# Designing a minibinder for a hemerythrin-like protein

The target is a hemerythrin-like domain-containing protein from Sphingomonas. Its site is largely helical, with hydrophobic side chains bordered by polar residues and loops.

Target sequence: MAKPMRWHVIDEIDVVGLVSDHAALDRLCDRLEQHADWLPQRPSPREADALRADLRVALGRHVVREERLFTRVFAGSLAQPLCHTLIGQITAGHSACLAQSEDIVAALQPDAGATLCPEAFGYMLRCFFQGCRQAMAFEELALLALAGDRLTPAARAVLTQRLAAGAG

The 87-residue starting binder: MRRRRAARRVQIKAVLNLINFLSNVTKDYAADFDRAHHHHHDSSDSSAESKDFIEEVSSVIELLKIFLDLLESLDRDDDDDDRRRRR

Co-folded model of the target and the binder:
Amino acid sequence: MAKPMRWHVIDEIDVVGLVSDHAALDRLCDRLEQHADWLPQRPSPREADALRADLRVALGRHVVREERLFTRVFAGSLAQPLCHTLIGQITAGHSACLAQSEDIVAALQPDAGATLCPEAFGYMLRCFFQGCRQAMAFEELALLALAGDRLTPAARAVLTQRLAAGAG
Amino acid sequence: MRRRRAARRVQIKAVLNLINFLSNVTKDYAADFDRAHHHHHDSSDSSAESKDFIEEVSSVIELLKIFLDLLESLDRDDDDDDRRRRR
Repeated sequence: MAKPMRWHVIDEIDVVGLVSDHAALDRLCDRLEQHADWLPQRPSPREADALRADLRVALGRHVVREERLFTRVFAGSLAQPLCHTLIGQITAGHSACLAQSEDIVAALQPDAGATLCPEAFGYMLRCFFQGCRQAMAFEELALLALAGDRLTPAARAVLTQRLAAGAG
Repeated sequence: MRRRRAARRVQIKAVLNLINFLSNVTKDYAADFDRAHHHHHDSSDSSAESKDFIEEVSSVIELLKIFLDLLESLDRDDDDDDRRRRR
């Protein structure tokens, strides 16, 4: 029943961290897309090890950080139904990406005796990097469009610059 | 050019998703407000909050539609430029 009147201001450091995570995930998505394009050639054992490590570290850490950021930004700044629904949608998207990443990690294990056919592995990769790119674009856009005065001018500029780069 | 166009199409889809998200939230909010209005939580402050929310979200939707039109125009221009440059 309490309606907090305090604002949670998000400064440049918090947004730079988010955008840095998204840039790392973009690079990971690019690597996965390259491997999907090269199928039926599988990644080398060394590259498979690197991909598994990057998936676990980059995505897991980012999901926790981002959910906390969105919760702080939107608690009390939007009508309660919008805030609740937005956070729910972001959380559901994160859960989907994590589940897909776990499937990819399993498929990249050295002892994965059941090798997926190239079509199934390619589908798995494409579902992940397409979904991940969509989620990141939605999250950045929602933050810029809905955060209002919760973002400092410097934080807003970081997000605006990232949107402008994608628009070309 | 190909990578720029792919990134723009991701943005177009994200803008459409956000517009749809906001539109659905406002429809659900308005319907729930009308249906549930026999509770003693509804003061004049509650009604004013509803109106402010709908107006704020509508303004964001309009800005997103403008941005969408820009992105779609850029996507069409890139296709046309590719055809002209091939000649």

All structures and binding changes here are computed predictions, unconfirmed by measurement. Each candidate makes replacements in the template, the best binder so far.

## 1. L18F, L22V, Y29F, L74R

In binder helix 1, L18 rests against target F138, L141 and A142, L22 against target L146, and Y29 against target P81. In helix 2, L74 grazes target A167.

Together, these replacements are predicted to impair binding severely. No reliable bound arrangement emerges. Enlarging one leucine while shortening another may spoil the hydrophobic fit.

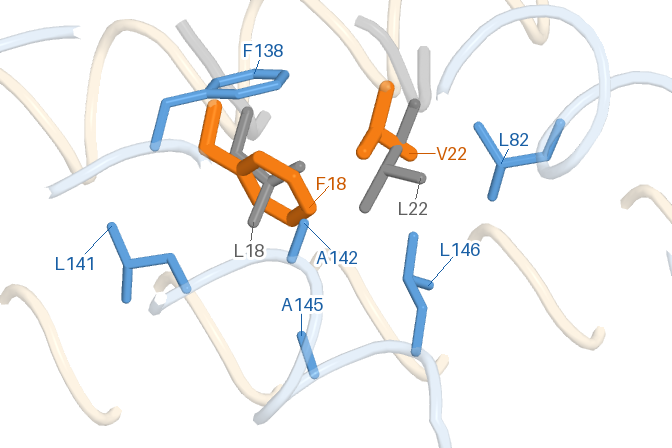
L18F and L22V near target F138, L141 and L146, with old side chains gray, new ones orange and target residues blue. These views use one predicted model apiece and draw its polar contacts as dashes; the text counts only contacts that most of the models share.

## 2. V10Y, Q11N, V25Y, L74Y

Binder V10 contacts target R133 and Q134, while Q11 hydrogen-bonds to the target backbone at L163 and A167. V25 meets target L82 and T85, and L74 skims target A167.

Swapping these in is expected to leave a weaker binder. The tyrosines find contacts, but N11 loses the hydrogen bonds, probably because asparagine is shorter, and binder Y29 leaves target P81.

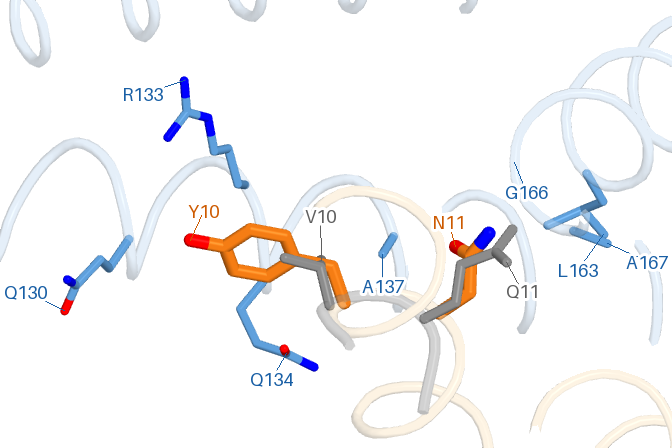
V10Y and Q11N beside target R133, Q134, L163 and A167.

## 3. A14M, V25M, E49G, L71W

Binder A14 sits against target A137, V25 against target L82 and T85, and L71 against target A167. E49 makes no lasting contact.

Predicted binding trails far behind the template's, with no dependable placement. Methionine may overfill the space at position 14, though glycine could also destabilize helix 2.

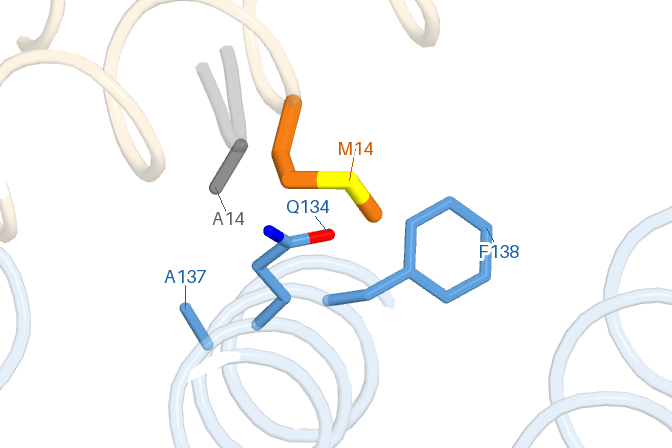
A14M beside target Q134, A137 and F138.

## 4. A14S, L22F, L71A

Binder A14, L22 and L71 touch target A137, L146 and A167, respectively.

This candidate is modelled as a far worse binder than the template, and its position is uncertain. Added polarity at 14, extra bulk at 22 or lost packing at 71 could each contribute.

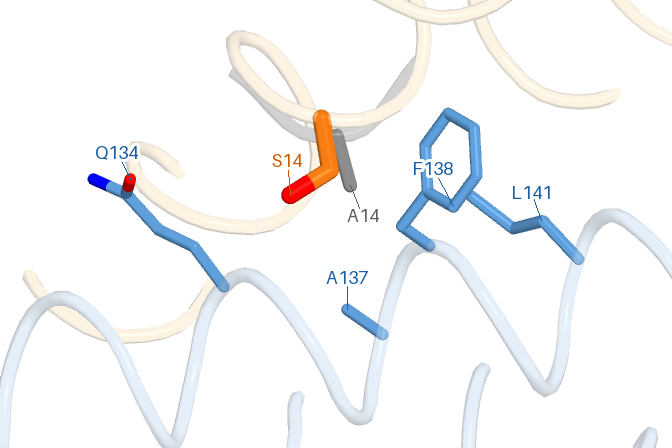
A14S among target A137, F138 and L141.

## 5. V15L, F21W, L22M, L64W

Binder V15 meets target L141, F21 covers target L82, T85 and L86, and L22 touches target L146. L64 has no regular target partner.

Compared with the template, this candidate shows a large loss of predicted affinity. No convincing complex forms. The side chains remain hydrophobic, so size and shape are the likelier problem.

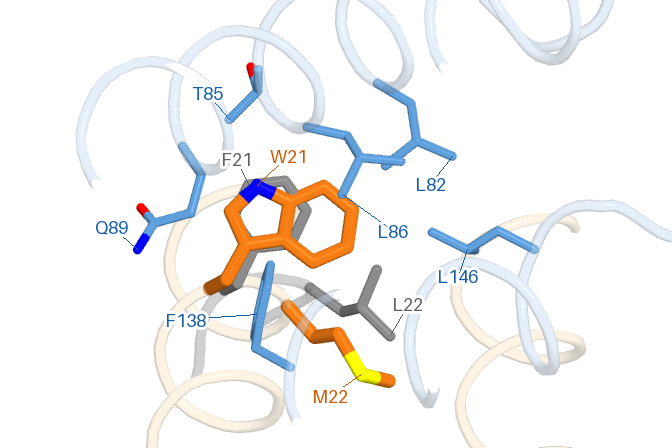
F21W and L22M near target L82, T85, L86 and L146.

## 6. N17Y, F21L, F53V

Binder N17 lies against target F138, F21 against target L82, T85 and L86, and F53, in helix 2, against target A79 and L82.

When introduced, these replacements impair predicted binding. Y17 gains a hydrogen bond to target Q89, but neither L21 nor V53 reaches target L82. Shrinking both phenylalanines may leave that leucine poorly covered.

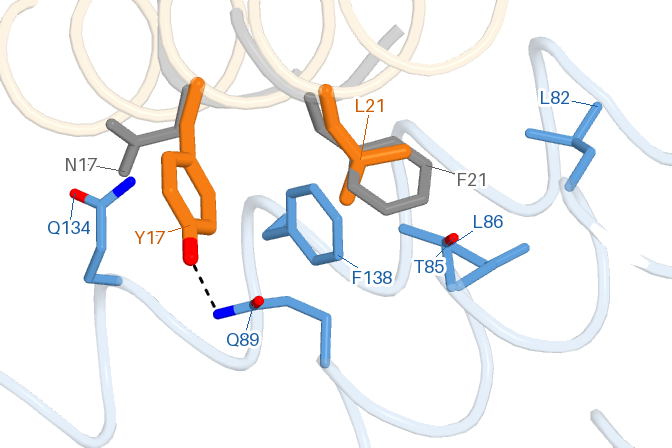
F21L and N17Y near target L82, Q89 and F138.

## 7. R8L, Q11F, E49K, F67P

Binder R8 and Q11 hydrogen-bond to the target backbone at A167, Q11 also at L163. F67 brushes target L141, while E49 lacks a stable contact.

These swaps are expected to leave a much weaker binder. Its placement is unresolved. Leucine and phenylalanine side chains cannot supply those hydrogen bonds, and proline probably disrupts helix 2.

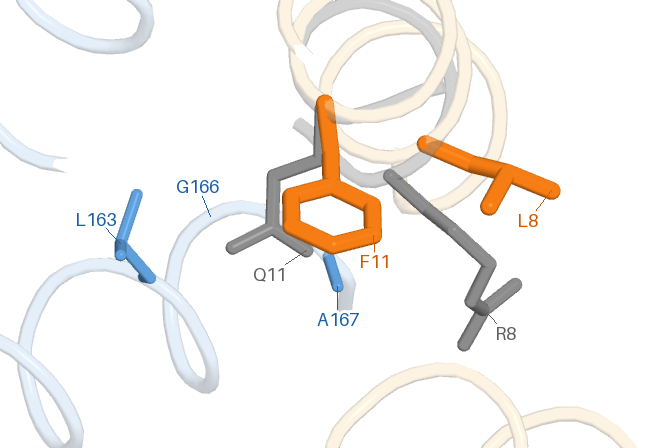
Q11F and R8L beside target L163, G166 and A167.

## 8. R8Y, L18R, F21W, F53Y

Binder R8 bonds to the backbone of target A167, and L18 nestles against target F138, L141 and A142. F21 and F53 both touch the patch around target L82.

Computed binding falls far short of the template's, without a trustworthy complex. Burying arginine's charge among hydrophobic residues is a plausible cause, though it is not tested alone.

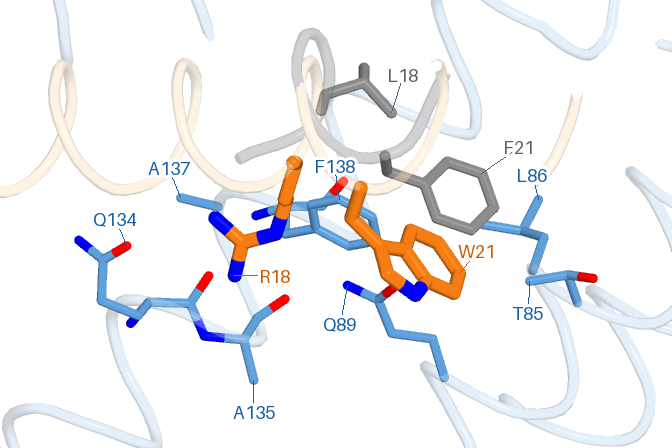
L18R and F21W overlaid on the template's pose, near target T85, L86, A137 and F138.

## 9. A6R, A7W, F21L

Early in helix 1, A6 has no steady partner and A7 just reaches target G166. F21 covers target L82, T85 and L86.

This candidate is predicted to be a better binder and becomes the template. R6 forms salt bridges with target D30 and E33, despite the nearby positive charge of target R133. W7 spreads over target L163, G166 and A167, and L21 meets target T85, L86 and Q89.

The added charge pairing and buried surface probably outweigh the losses, which include binder Q11's bond to target L163. F21L also appears in candidate 6, so it does not guarantee a gain.

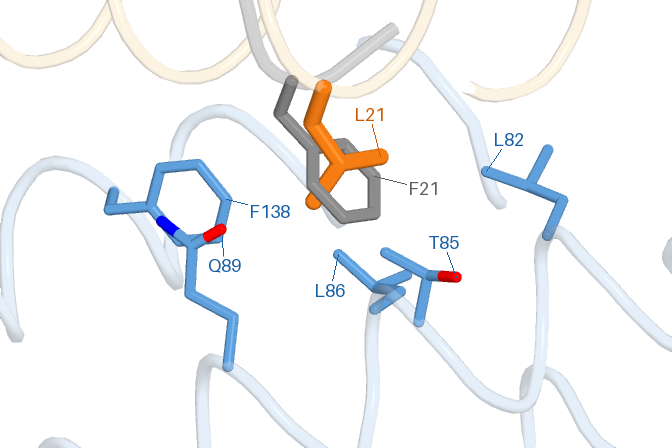
F21L among target L82, T85, L86 and Q89.

## 10. V10T, K13G, N17S, F67R

In the new template, V10, K13, N17 and F67 lean on target R133, Q134, F138 and L141, respectively.

Compared with that template, this candidate gains predicted affinity, and all its replacements carry forward. T10 and S17 keep their predecessors' partners. The G13 backbone hydrogen-bonds to target Q134, and R67 bonds to the backbone of target L163. These bonds may explain the gain, even though glycine usually destabilizes helices.

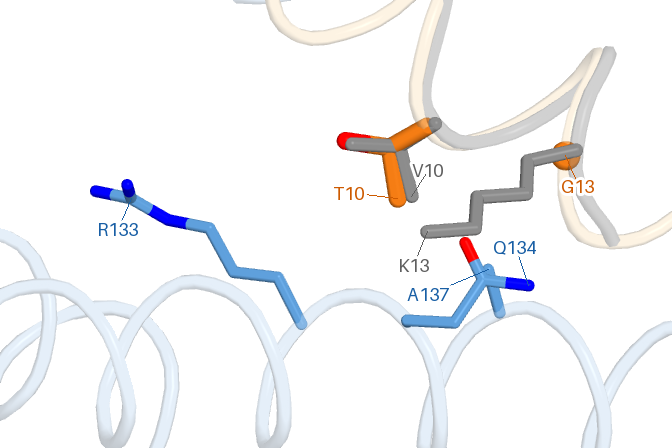
V10T and K13G beside target R133, Q134 and A137.

## 11. R3Q, T10I, L21F, E56L

Binder T10 touches target R133, and L21 touches target T85, L86 and Q89. Neither R3 nor E56 consistently engages the target in this template.

Introducing these replacements impairs modelled binding. F21 regains target L82, but binder L22 loses it, V25 leaves target P81, and R67 no longer packs against target L163. The larger ring may displace its neighbors.

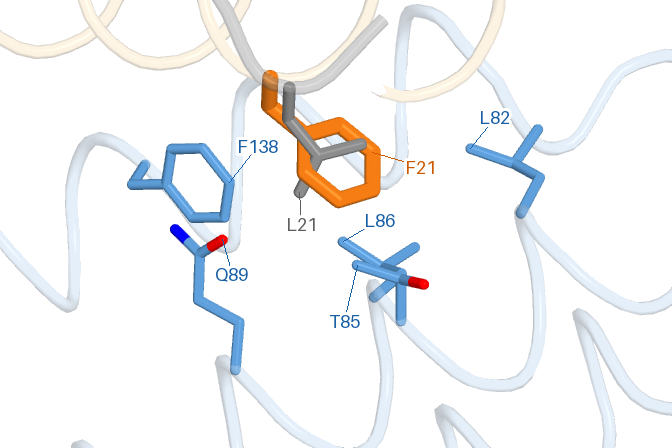
L21F among target L82, T85, L86 and Q89.

## 12. R3Y, R4H, Y29R, V60L

Binder R3 has no steady partner, R4 grazes target A167, and Y29 grazes target P81. In helix 2, V60 rests on target L146.

Swapping these in is predicted to weaken the binder. H4 bonds to the backbone of target G166, but L60 only skims target L146 and binder L22 loses it. Poorer hydrophobic packing may outweigh the new bond.

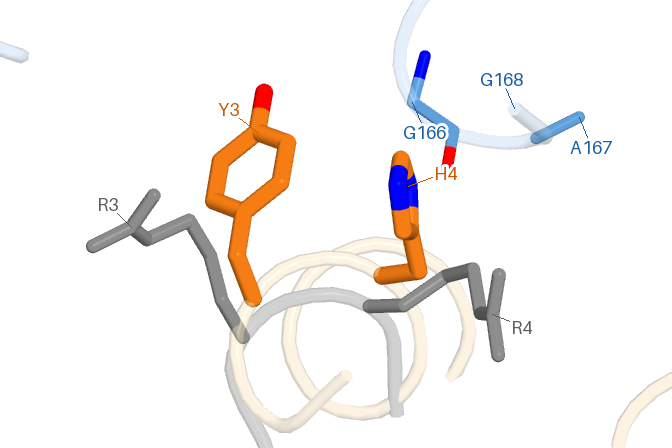
R4H and R3Y near target G166, A167 and G168.

## 13. V15T, V60Y, L70Y

Binder V15 contacts target L141 and V60 contacts target L146, while L70 makes no persistent contact.

Predicted binding resembles the template's, so the template stays. T15 and Y60 keep those partners. Binder R67 trades its bond to target L163 for packing against L141, while binder W7 and L22 lose some packing. The contacts do not clearly explain the tie.

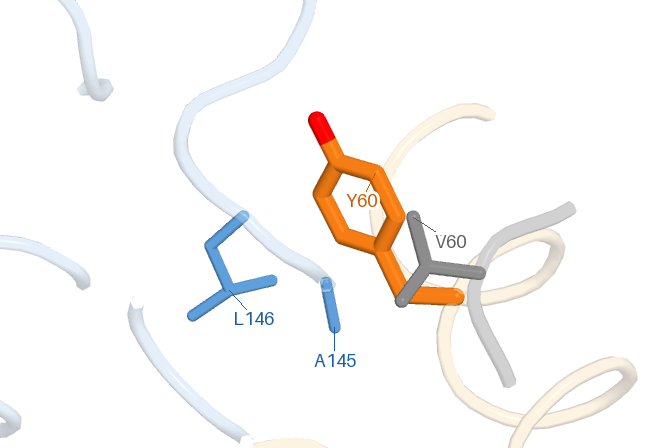
V60Y beside target A145 and L146.

## 14. Q11H, A30I, S73Q

Binder Q11 now only brushes target A137 and L163. A30 and S73 have no regular target partners.

This candidate is modelled as about as good a binder as the template, which is retained. H11 settles against target A137, apparently adding too little to matter.

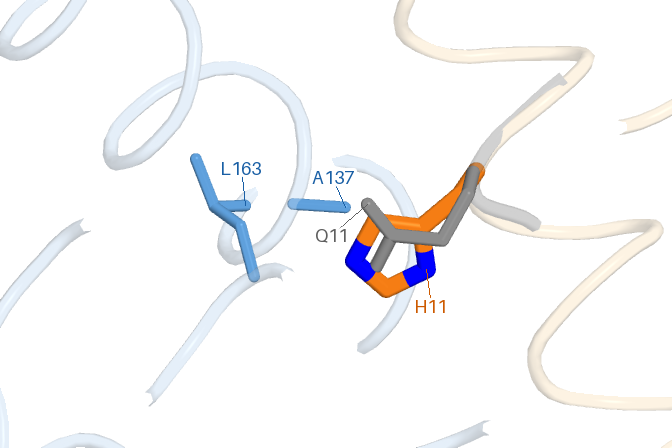
Q11H near target A137 and L163.

## 15. S17R, L21E, D45N, F53M

Binder S17 meets target F138, L21 meets target T85, L86 and Q89, and F53 meets target A79 and L82. D45 makes no lasting contact.

Relative to the template, this candidate loses predicted affinity. R17 and E21 hydrogen-bond to target Q89, but E21 loses target L86, M53 loses target L82, and G13 loses its bond to target Q134. The new polar contacts probably cannot repay these losses and the cost of partly burying charges.

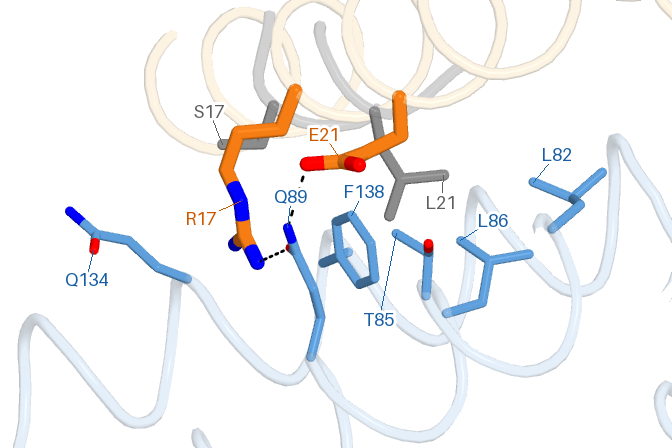
L21E and S17R near target T85, L86, Q89 and F138.

## 16. R8V, D32E, S59G

Binder R8, D32 and S59 all lack steady target contacts in the template.

When introduced, these replacements have essentially no effect on predicted binding, and none is kept. The new residues also lack steady contacts, which likely explains the tolerance.

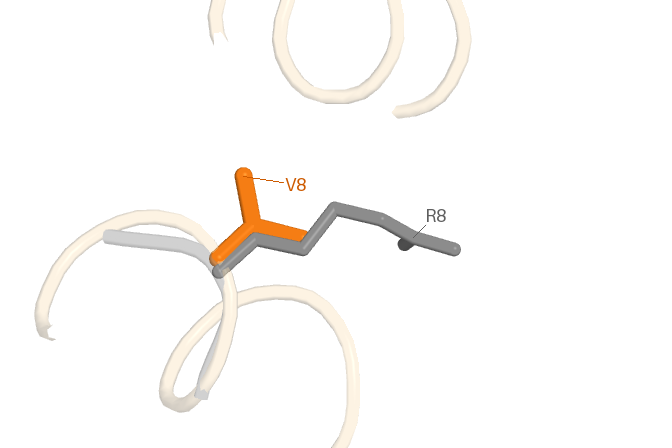
R8V, with no target residue close enough to draw.

## What this target wants from a binder

Candidate 10 is the best design, predicted to bind far better than the start. It carries A6R, A7W, V10T, K13G, N17S, F21L and F67R.

Final sequence: MRRRRRWRRTQIGAVLSLINLLSNVTKDYAADFDRAHHHHHDSSDSSAESKDFIEEVSSVIELLKIRLDLLESLDRDDDDDDRRRRR

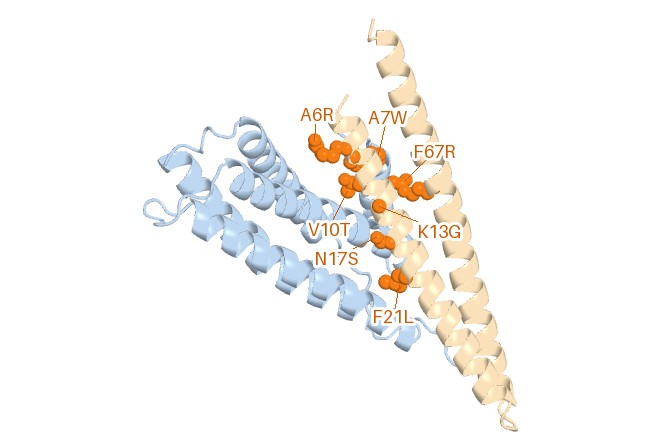
The final complex, with the target pale blue, the binder pale orange and side chains changed from the start as orange spheres.

The predictions favor a closely fitted hydrophobic face. Small A14 and aliphatic V15 and L18 meet the target patch of A137, F138 and L141, while aliphatic L21, L22 and V25 cover the region around target L82 and T85. From helix 2, aromatic F53 adds cover for target L82, V60 for target L146, and L64 for target L141.

Around that face, they favor arginine at 6 for target D30 and E33, a broad aromatic at 7 near target L163 and A167, and a hydrogen-bond donor at 67 for the target backbone. Small residues suit 10, 13 and 17. These preferences are inferred from grouped replacements, so individual credit remains uncertain.

The predictions argue against charge at 18 or 21, crowding at 14, 18 or 21, proline within a helix, and uncovering target L82. Extra hydrogen bonds, such as those to target Q89, do not appear to compensate for lost hydrophobic packing.